This site on a DJ-1/PfpI family protein from Mycoplasmatota is crowded with lysines, spread over loops and helices. Each offers a positive charge on a long, flexible stalk, so a binder has to settle on a surface of mobile side chains that are comfortable in water.

Target sequence: MKGLILLADYFEDIEALATNDLLRRAKISTELVSMTNSRTVMSQSGLKLQVRKLFSEIKFEDFDFLVIPGGKAVSVTHLESKDTQSAIQYFHENNKLICAICAAPAVLGKHGLLDGKKFTCFPSFEKYAPKGKYLPKKTVVQDGNIITSKAAGTTFDFAYKIISYLLGKDAAKRLSKEIYS

Starting binder, 73 residues: DSARRRAMREFLEQNGLYGDEGIFDDDDIDDLLEVAAPPDEDQRYARRALGLADDDIDRIIAGFRRYARRVLA

Computed backbone of the complex, before any changes:
């Protein structure tokens, strides 16, 4: 089981890195890919992260689920990116899990994936999903094969919901105990 | 048990909290029942899965306990 994590410049550090860390602790493989022409991706906090793969170098069919971290990356890149759109479209059409946190649910909303779906997001970004069922009090929402979450502070809830979807509630509970969370 | 599970669903329905237009579905009912049970260390994992503030969960559970006392023998 392998996840595709999309990193554009100004990706939110906690949302990307804690999700990646928790998924790998649960023995779920991940690939962090650069949405730019460089294998060095700048985080929102100003760190330079080296990744193995550019987006142009991966095949969607090698992956079982998609993760879109938030941050300024959403406004700067993802909302207008045809590459992000193509990834979302592939995973949607193949009924594969799609996970988006913070501002990133807006990208799903922009492309119609949240129509009639329960979701949450960072405040104000629900405007991109006017036909969705916005749940502002939830830290994480699963509706079918879509998982959404609110912000950096809800990243653990987000990751544990992904692990629960893929491996069951007991796997998420065991990991939470193991790392004292 | 099945009676407490039905009571939880009925309570949530009566309060507009269940189903397509509510904030909970069948997957949440087991977590809510775990939180409503006597406290143990596993409740915190159920609370995390519900994805709400503790005050909101506590209010819902207090309401459910009052409902359950009326409808369960």
């Amino acid at each position: 089981m392998k996840g595709l994590i999309l990193l554009a410049d100004y990706f939110e550090d906690i949302e990307a890195l804690a999700t990646n860390d928790l998924l790998r602790r649960a023995k779920i493989s991940t690939e962090l890919v650069s949405m730019t022409n460089s294998r060095t991706v700048m985080s929102q906090s100003g760190l330079k992260l080296q990744v193995r793969k550019l987006f142009s170098e991966i095949k969607f069919e090698d992956f079982d689920f998609l993760v879109i971290p938030g941050g300024k990356a959403v406004s700067v890149t993802h909302l207008e990116s045809k590459d992000t759109q193509s990834a979302i479209q592939y995973f949607h059409e193949n009924n594969k899990l799609i996970c988006a946190i913070c501002a990133a649910p807006a990208v799903l909303g922009k492309h119609g994936l949240l129509d009639g779906k329960k979701f949450t997001c960072f405040p104000s970004f629900e405007k991109y999903a006017p036909k969705g069922k916005y749940l502002p009090k939830k830290t994480v929402v699963q509706d079918g094969n879509i998982i959404t979450s609110k912000a950096a502070g809800t990243t653990f809830d987000f990751a544990y919901k992904i692990i629960s979807y893929l491996l069951g509630k007991d796997a998420a509970k065991r990991l939470s105990k193991e790392i004292y969370s | 048990d099945s009676a407490r599970r039905r009571a939880m669903r009925e309570f949530l329905e009566q309060n507009g909290l269940y189903g397509d237009e509510g904030i909970f579905d069948d997957d949440d009912i087991d977590d809510l029942l775990e939180v409503a049970a006597p406290p143990d260390e596993d409740q915190r994992y159920a609370r995390r899965a519900l994805g709400l503030a503790d005050d909101d969960i506590d209010r819902i559970i207090a309401g459910f306990r009052r409902y359950a006392r009326r409808v369960l023998a």

All structures and outcomes here are computed, not measured, with each effect taken from a comparison of predicted interfaces. Residues numbered above 100 belong to the target, and the rest to the binder.

At the start, the binder's loop at positions 19 to 22 meets K118 and K133, and its second helix meets K169. Its third helix lies against D157, Y160 and K173, ending in a turn beside K138 and T139. Each mutant is built on the best design so far and compared with it.

A first pass, D to V at position 20 with D to E at 58, seems to hurt predicted binding badly. The model cannot place this mutant reliably. D20 has a backbone hydrogen bond to K133 and D58 no lasting contact, so branched valine may distort the loop, though neither mutation is tested alone.

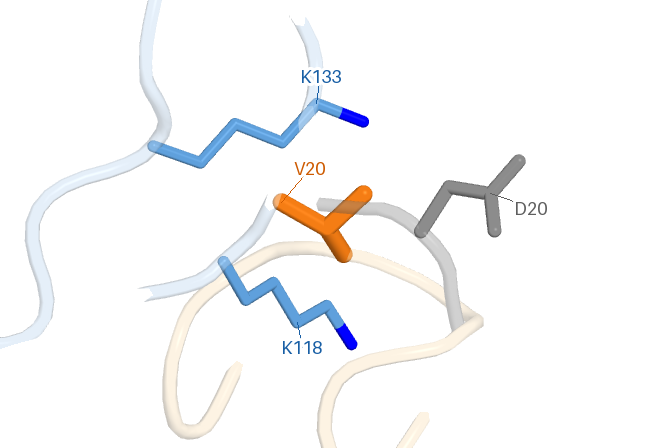
D to V at position 20, laid onto the earlier pose near K118 and K133, with the old side chain gray, the new one orange and target residues blue. These views use one predicted model apiece and draw its polar contacts as dashes; the text counts only contacts that most of the models share.

The model suggests that E to D at position 21 with E to T at 41 leaves affinity higher than before. The shorter acid keeps the salt bridge to K133, position 41 gives up a faint touch on K177, and R44 loses its hydrogen bond to the S181 backbone. These contacts do not explain the gain. Both mutations carry forward.

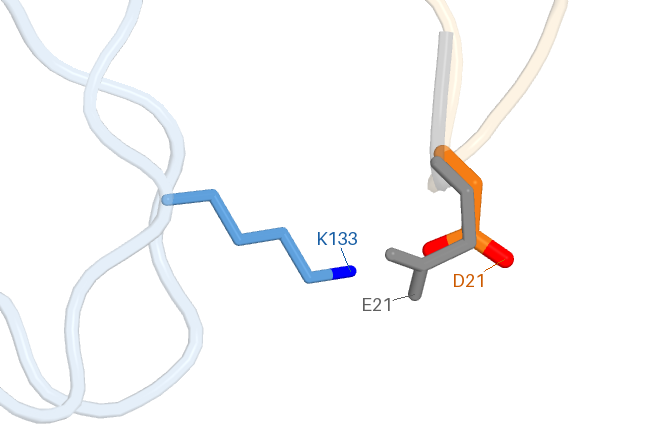
E to D at position 21, with target K133.

The mutant with G to T at position 19 and D to F at 31 is a weaker predicted binder. T19 keeps the backbone bond to K118, while F31 rests against K169 where aspartate formed a salt bridge. D27 takes over that pairing but loses its backbone bond to K169, as A49 does to K161. The lost bonds may be the cost.

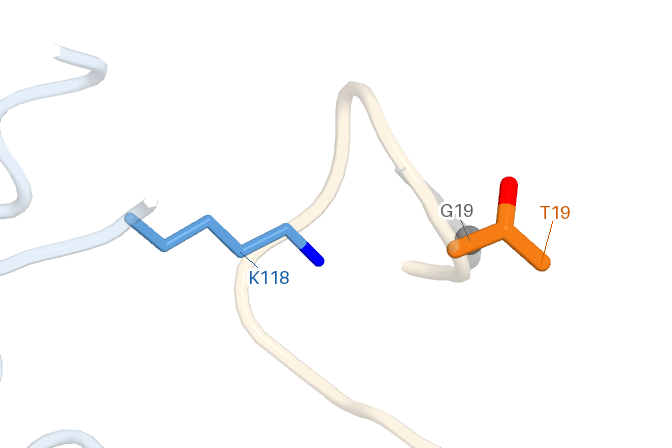
G to T at position 19, with target K118.

D to S at position 20 with Y to F at 45 seems to help modelled binding. Serine preserves the backbone bond to K133. In the third helix, F45 keeps the tyrosine's contacts with Y160, A172 and K173 and adds S176, so this largely nonpolar patch may suit a ring without a hydroxyl. The pair is kept, and shares the credit.

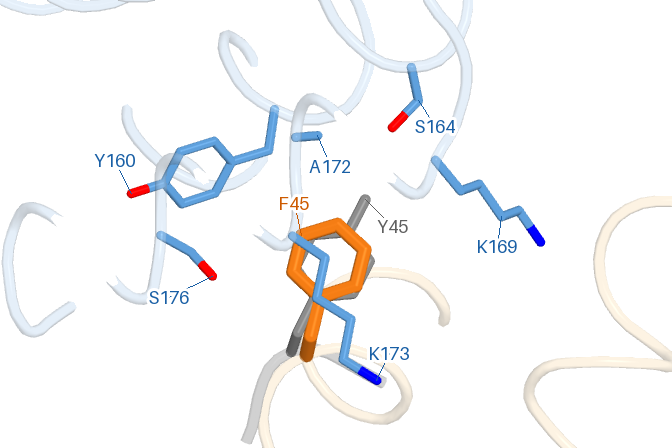
Y to F at position 45, with target Y160, A172, K173 and S176.

Computed affinity falls far lower with F to L at position 24, D to Y at 28, L to F at 50 and G to S at 51. No trustworthy pose emerges. F24 and D28 only graze the target, whereas L50 and G51 bond through their backbones to K138 and T139, which makes the turn a plausible suspect.

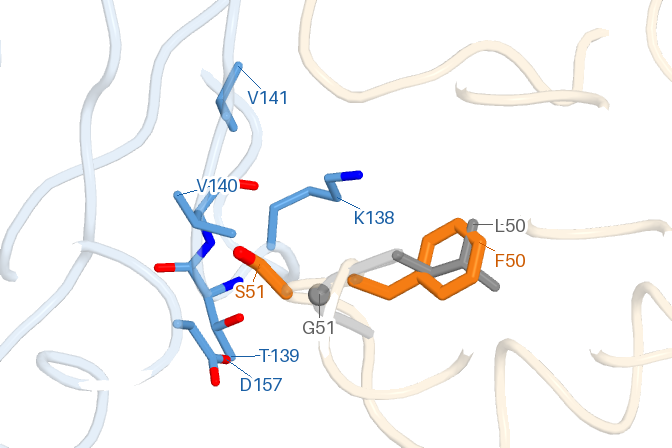
G to S at position 51 and L to F at 50, laid onto the earlier pose near K138, T139 and V140.

Combining A to L at position 3, F to D at 24, G to D at 51 and D to E at 58 gives a much weaker predicted binder. Positions 3 and 58 stay off the target. D24 gains a salt bridge to K118 and D51 hydrogen bonds to T139, but the pose shifts and G19, S20 and D21 lose their hold on K118 and K133. The new contacts apparently cannot replace the old arrangement.

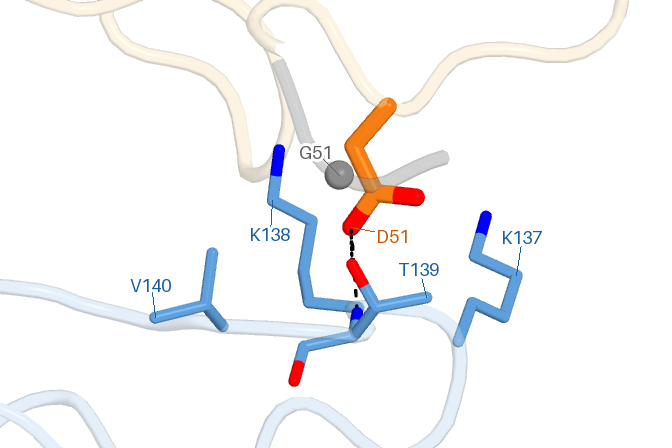
G to D at position 51, with target K138 and T139.

D to N at position 25, D to S at 31, L to F at 50 and G to F at 51 together seem to hurt predicted binding severely. The placement is too uncertain to read contacts from. The mutations remove an acid near K118 and the acid paired with K169, and add bulk to the turn; any of these could contribute.

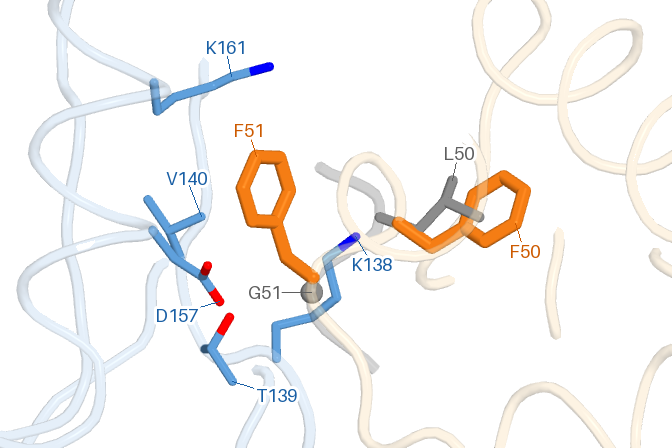
G to F at position 51 and L to F at 50, with target K138, T139 and V140.

The model suggests that R to Q at position 5 with D to E at 56 leaves affinity about where it was. Position 5 stays out of contact, while the longer E56 turns a glancing approach to K137 into a salt bridge. Water may compete for such a pair, leaving little net gain. Neither mutation is kept at this point.

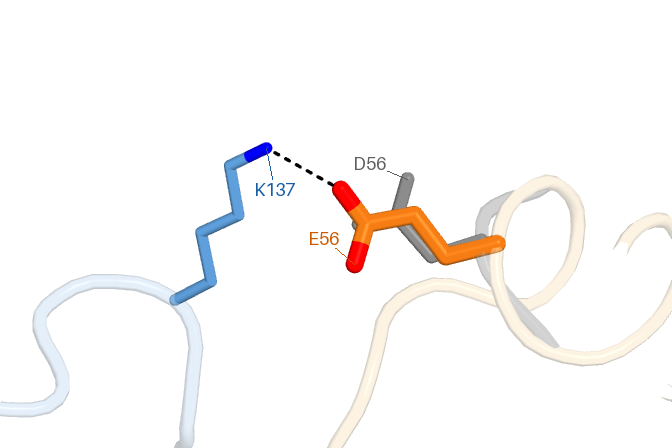
D to E at position 56, with target K137.

The mutant with S to P at position 20, T to Q at 41, F to Y at 45 and D to E at 56 is a weaker predicted binder. P20 retains the backbone bond to K133, Q41 makes no lasting contact, and E56 reaches K137. Y45 loses the contact with S176, which fits a preference for phenylalanine, although proline may also strain the loop.

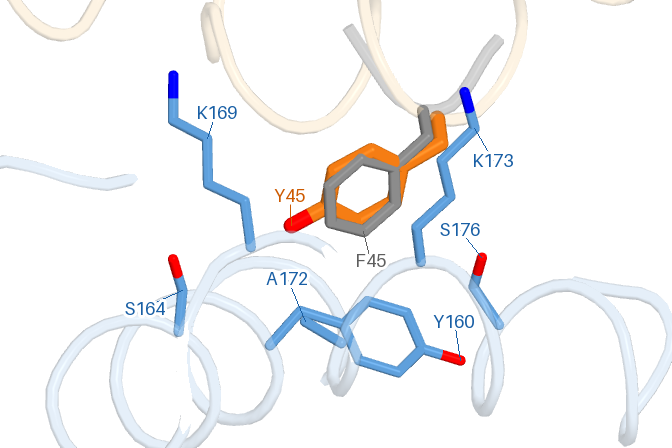
F to Y at position 45, with target Y160, A172, K173 and S176.

D to Q at position 27 with T to E at 41 seems neutral for modelled binding. Q27 keeps the backbone bond to K169 and also lies against Q142, hydrogen bonding to its backbone. E41 pairs with K177 and D42 with K173 and K177, but E34 loses a salt bridge to K173. The gains and losses may cancel, and the mutant is set aside.

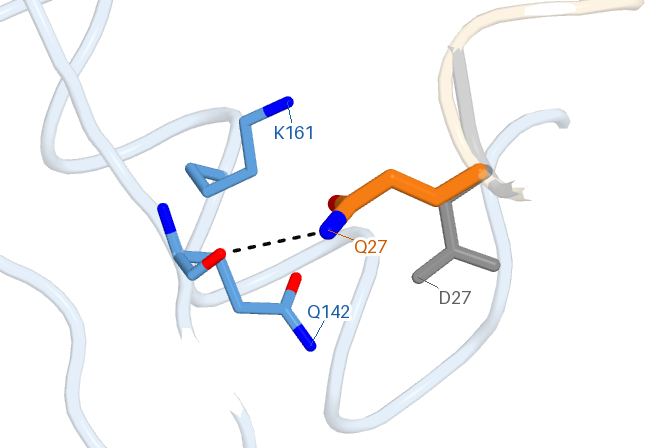
D to Q at position 27, with target Q142 and K161.

Computed affinity comes out higher with R to Q at position 5, E to R at 13, D to Q at 27 and D to E at 56. Q27 again reaches Q142, its amide able to donate a hydrogen bond as aspartate cannot, and E56 pairs with K137. Both contacts appeared in neutral mutants, and neither Q5 nor R13 holds the target, so the gain belongs to the combination. All four carry forward.

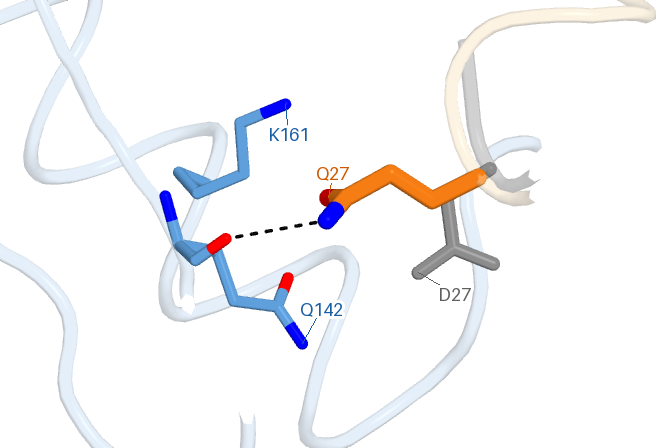
D to Q at position 27, with target Q142 and K161.

The mutant with F to P at position 24 and L to V at 50 is a far weaker predicted binder. V50 keeps the backbone bond to K138, and P24, like F24, only brushes K118. However, G19, S20 and G22 lose their backbone bonds, despite new links from I23 to K118 and D28 to K138. Proline may be reshaping the loop.

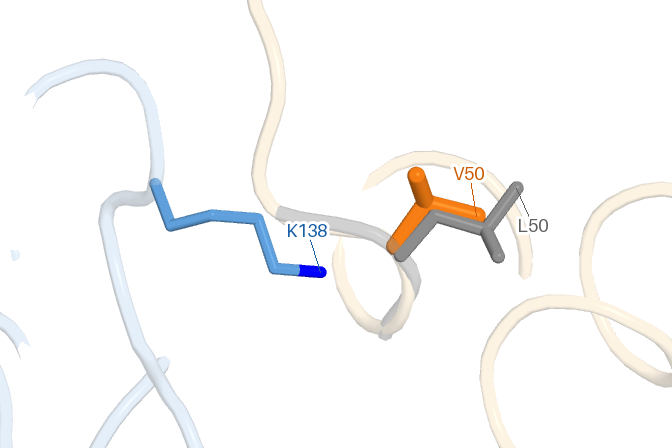
L to V at position 50, with target K138.

G to D at position 19, D to M at 31, G to Y at 51 and E to Y at 56 seem to hurt modelled binding greatly. D19 and Y51 keep their backbone bonds, and the Y51 ring settles against V140, D157 and K161. But positions 31 and 56 give up their salt bridges, E34 loses K173, and Q27 loses its bond to Q142. The added packing seems a poor trade for these polar links.

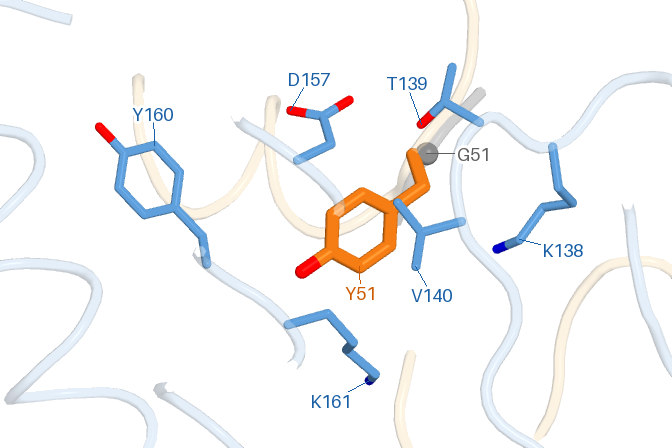
G to Y at position 51, with target T139, V140, D157 and K161.

The model suggests that D to V at position 21 with A to T at 49 leaves affinity lower than before. T49 still bonds to K161 through its backbone, but valine cannot pair with K133, and Q27 loses its bond to K169. The missing acid is a likely cause.

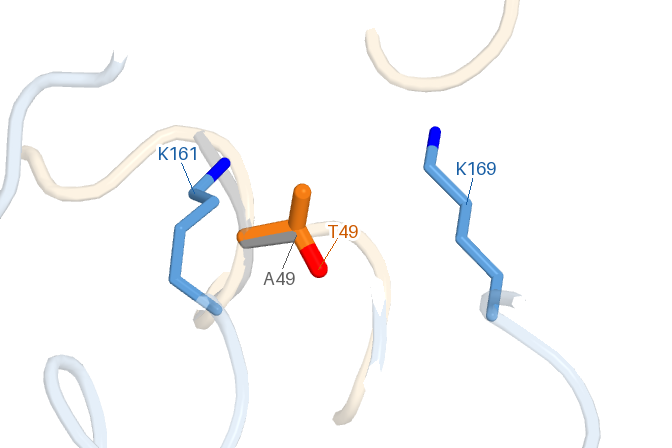
A to T at position 49, with target K161 and K169.

With E to L at position 34 and L to E at 52, the mutant is a much weaker predicted binder. L34 abandons the salt bridge to K173. E52 forms none in return and only skims K137 and K138, where leucine lay snugly. That spot probably wants a nonpolar partner for the lysines' hydrocarbon stalks.

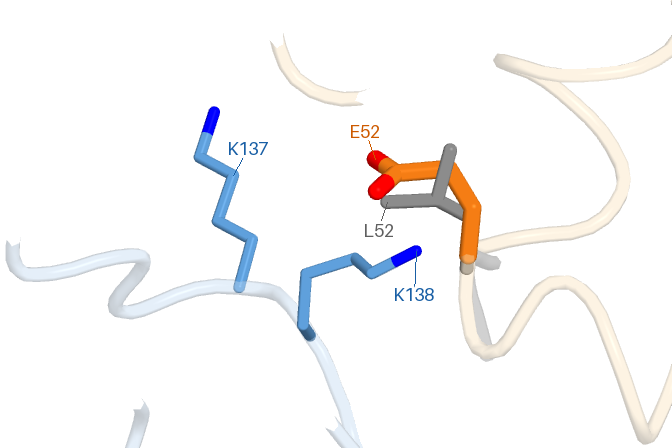
L to E at position 52, with target K137 and K138.

G to Y at position 22 with E to I at 56 seems to hurt predicted binding. Y22 loses the backbone bond to K118 and I56 the salt bridge to K137, while S20 and Q27 also lose backbone bonds. The loop may need a conformation that glycine adopts more easily.

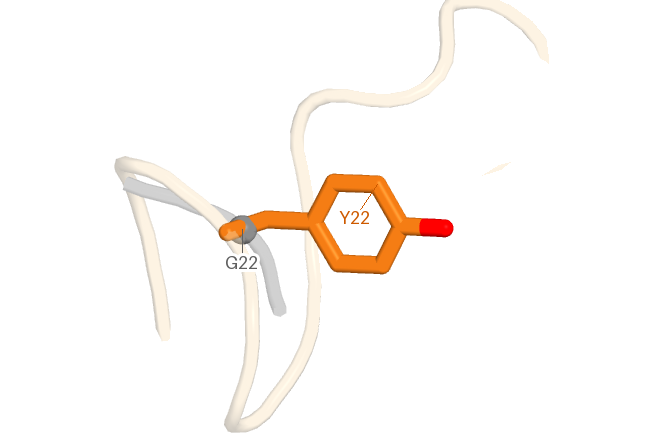
G to Y at position 22, with no target residue close enough to draw.

The model suggests that I to R at position 23 with G to M at 51 leaves affinity far lower. It finds no dependable pose. Arginine puts positive charge where isoleucine brushes K118, L135 and K138, and methionine may crowd the turn at T139.

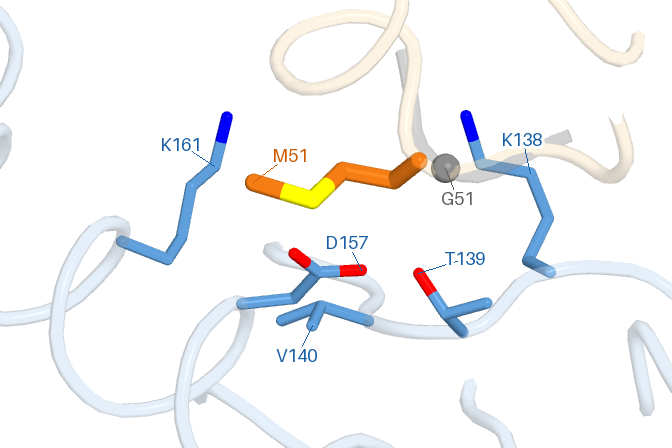
G to M at position 51, with target K138, T139 and V140.

The best design overall is the one that adds Q5, R13, Q27 and E56 to the earlier S20, D21, T41 and F45. Its predicted binding is far better than the starting design's, and its interface is modelled with confidence.

Final binder: DSARQRAMREFLRQNGLYGSDGIFDDQDIDDLLEVAAPPDTDQRFARRALGLADDEIDRIIAGFRRYARRVLA

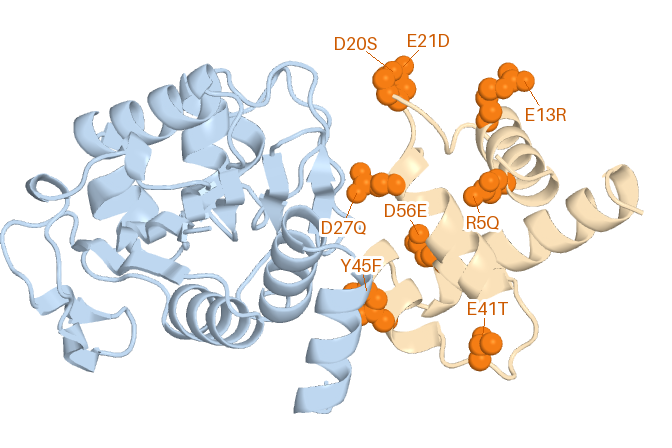
The final complex, with the target pale blue, the binder pale orange and side chains that differ from the start as orange spheres.

The predictions favor a binder that meets this target's lysines in three ways. Acids at 21, 31, 34 and 56 pair with K133, K169, K173 and K137. Backbone bonds from G19, S20 and G22 hold K118 and K133, and those from positions 49 to 51 hold K161, K138 and T139. Leucine at 52 lies against K137 and K138. Beyond these, the favored design has phenylalanine at 45 against Y160 and A172, arginine at 48 paired with D157, and glutamine at 27 reaching Q142.

The predictions argue against swapping the paired acids for nonpolar residues, or putting an acid at 52 just because lysines are near. They also favor keeping F24, L50 and the glycines at 19, 22 and 51: every mutant that replaces one fares worse, though always alongside other mutations. An added contact counts for little in these models if the loop or turn loses its hold.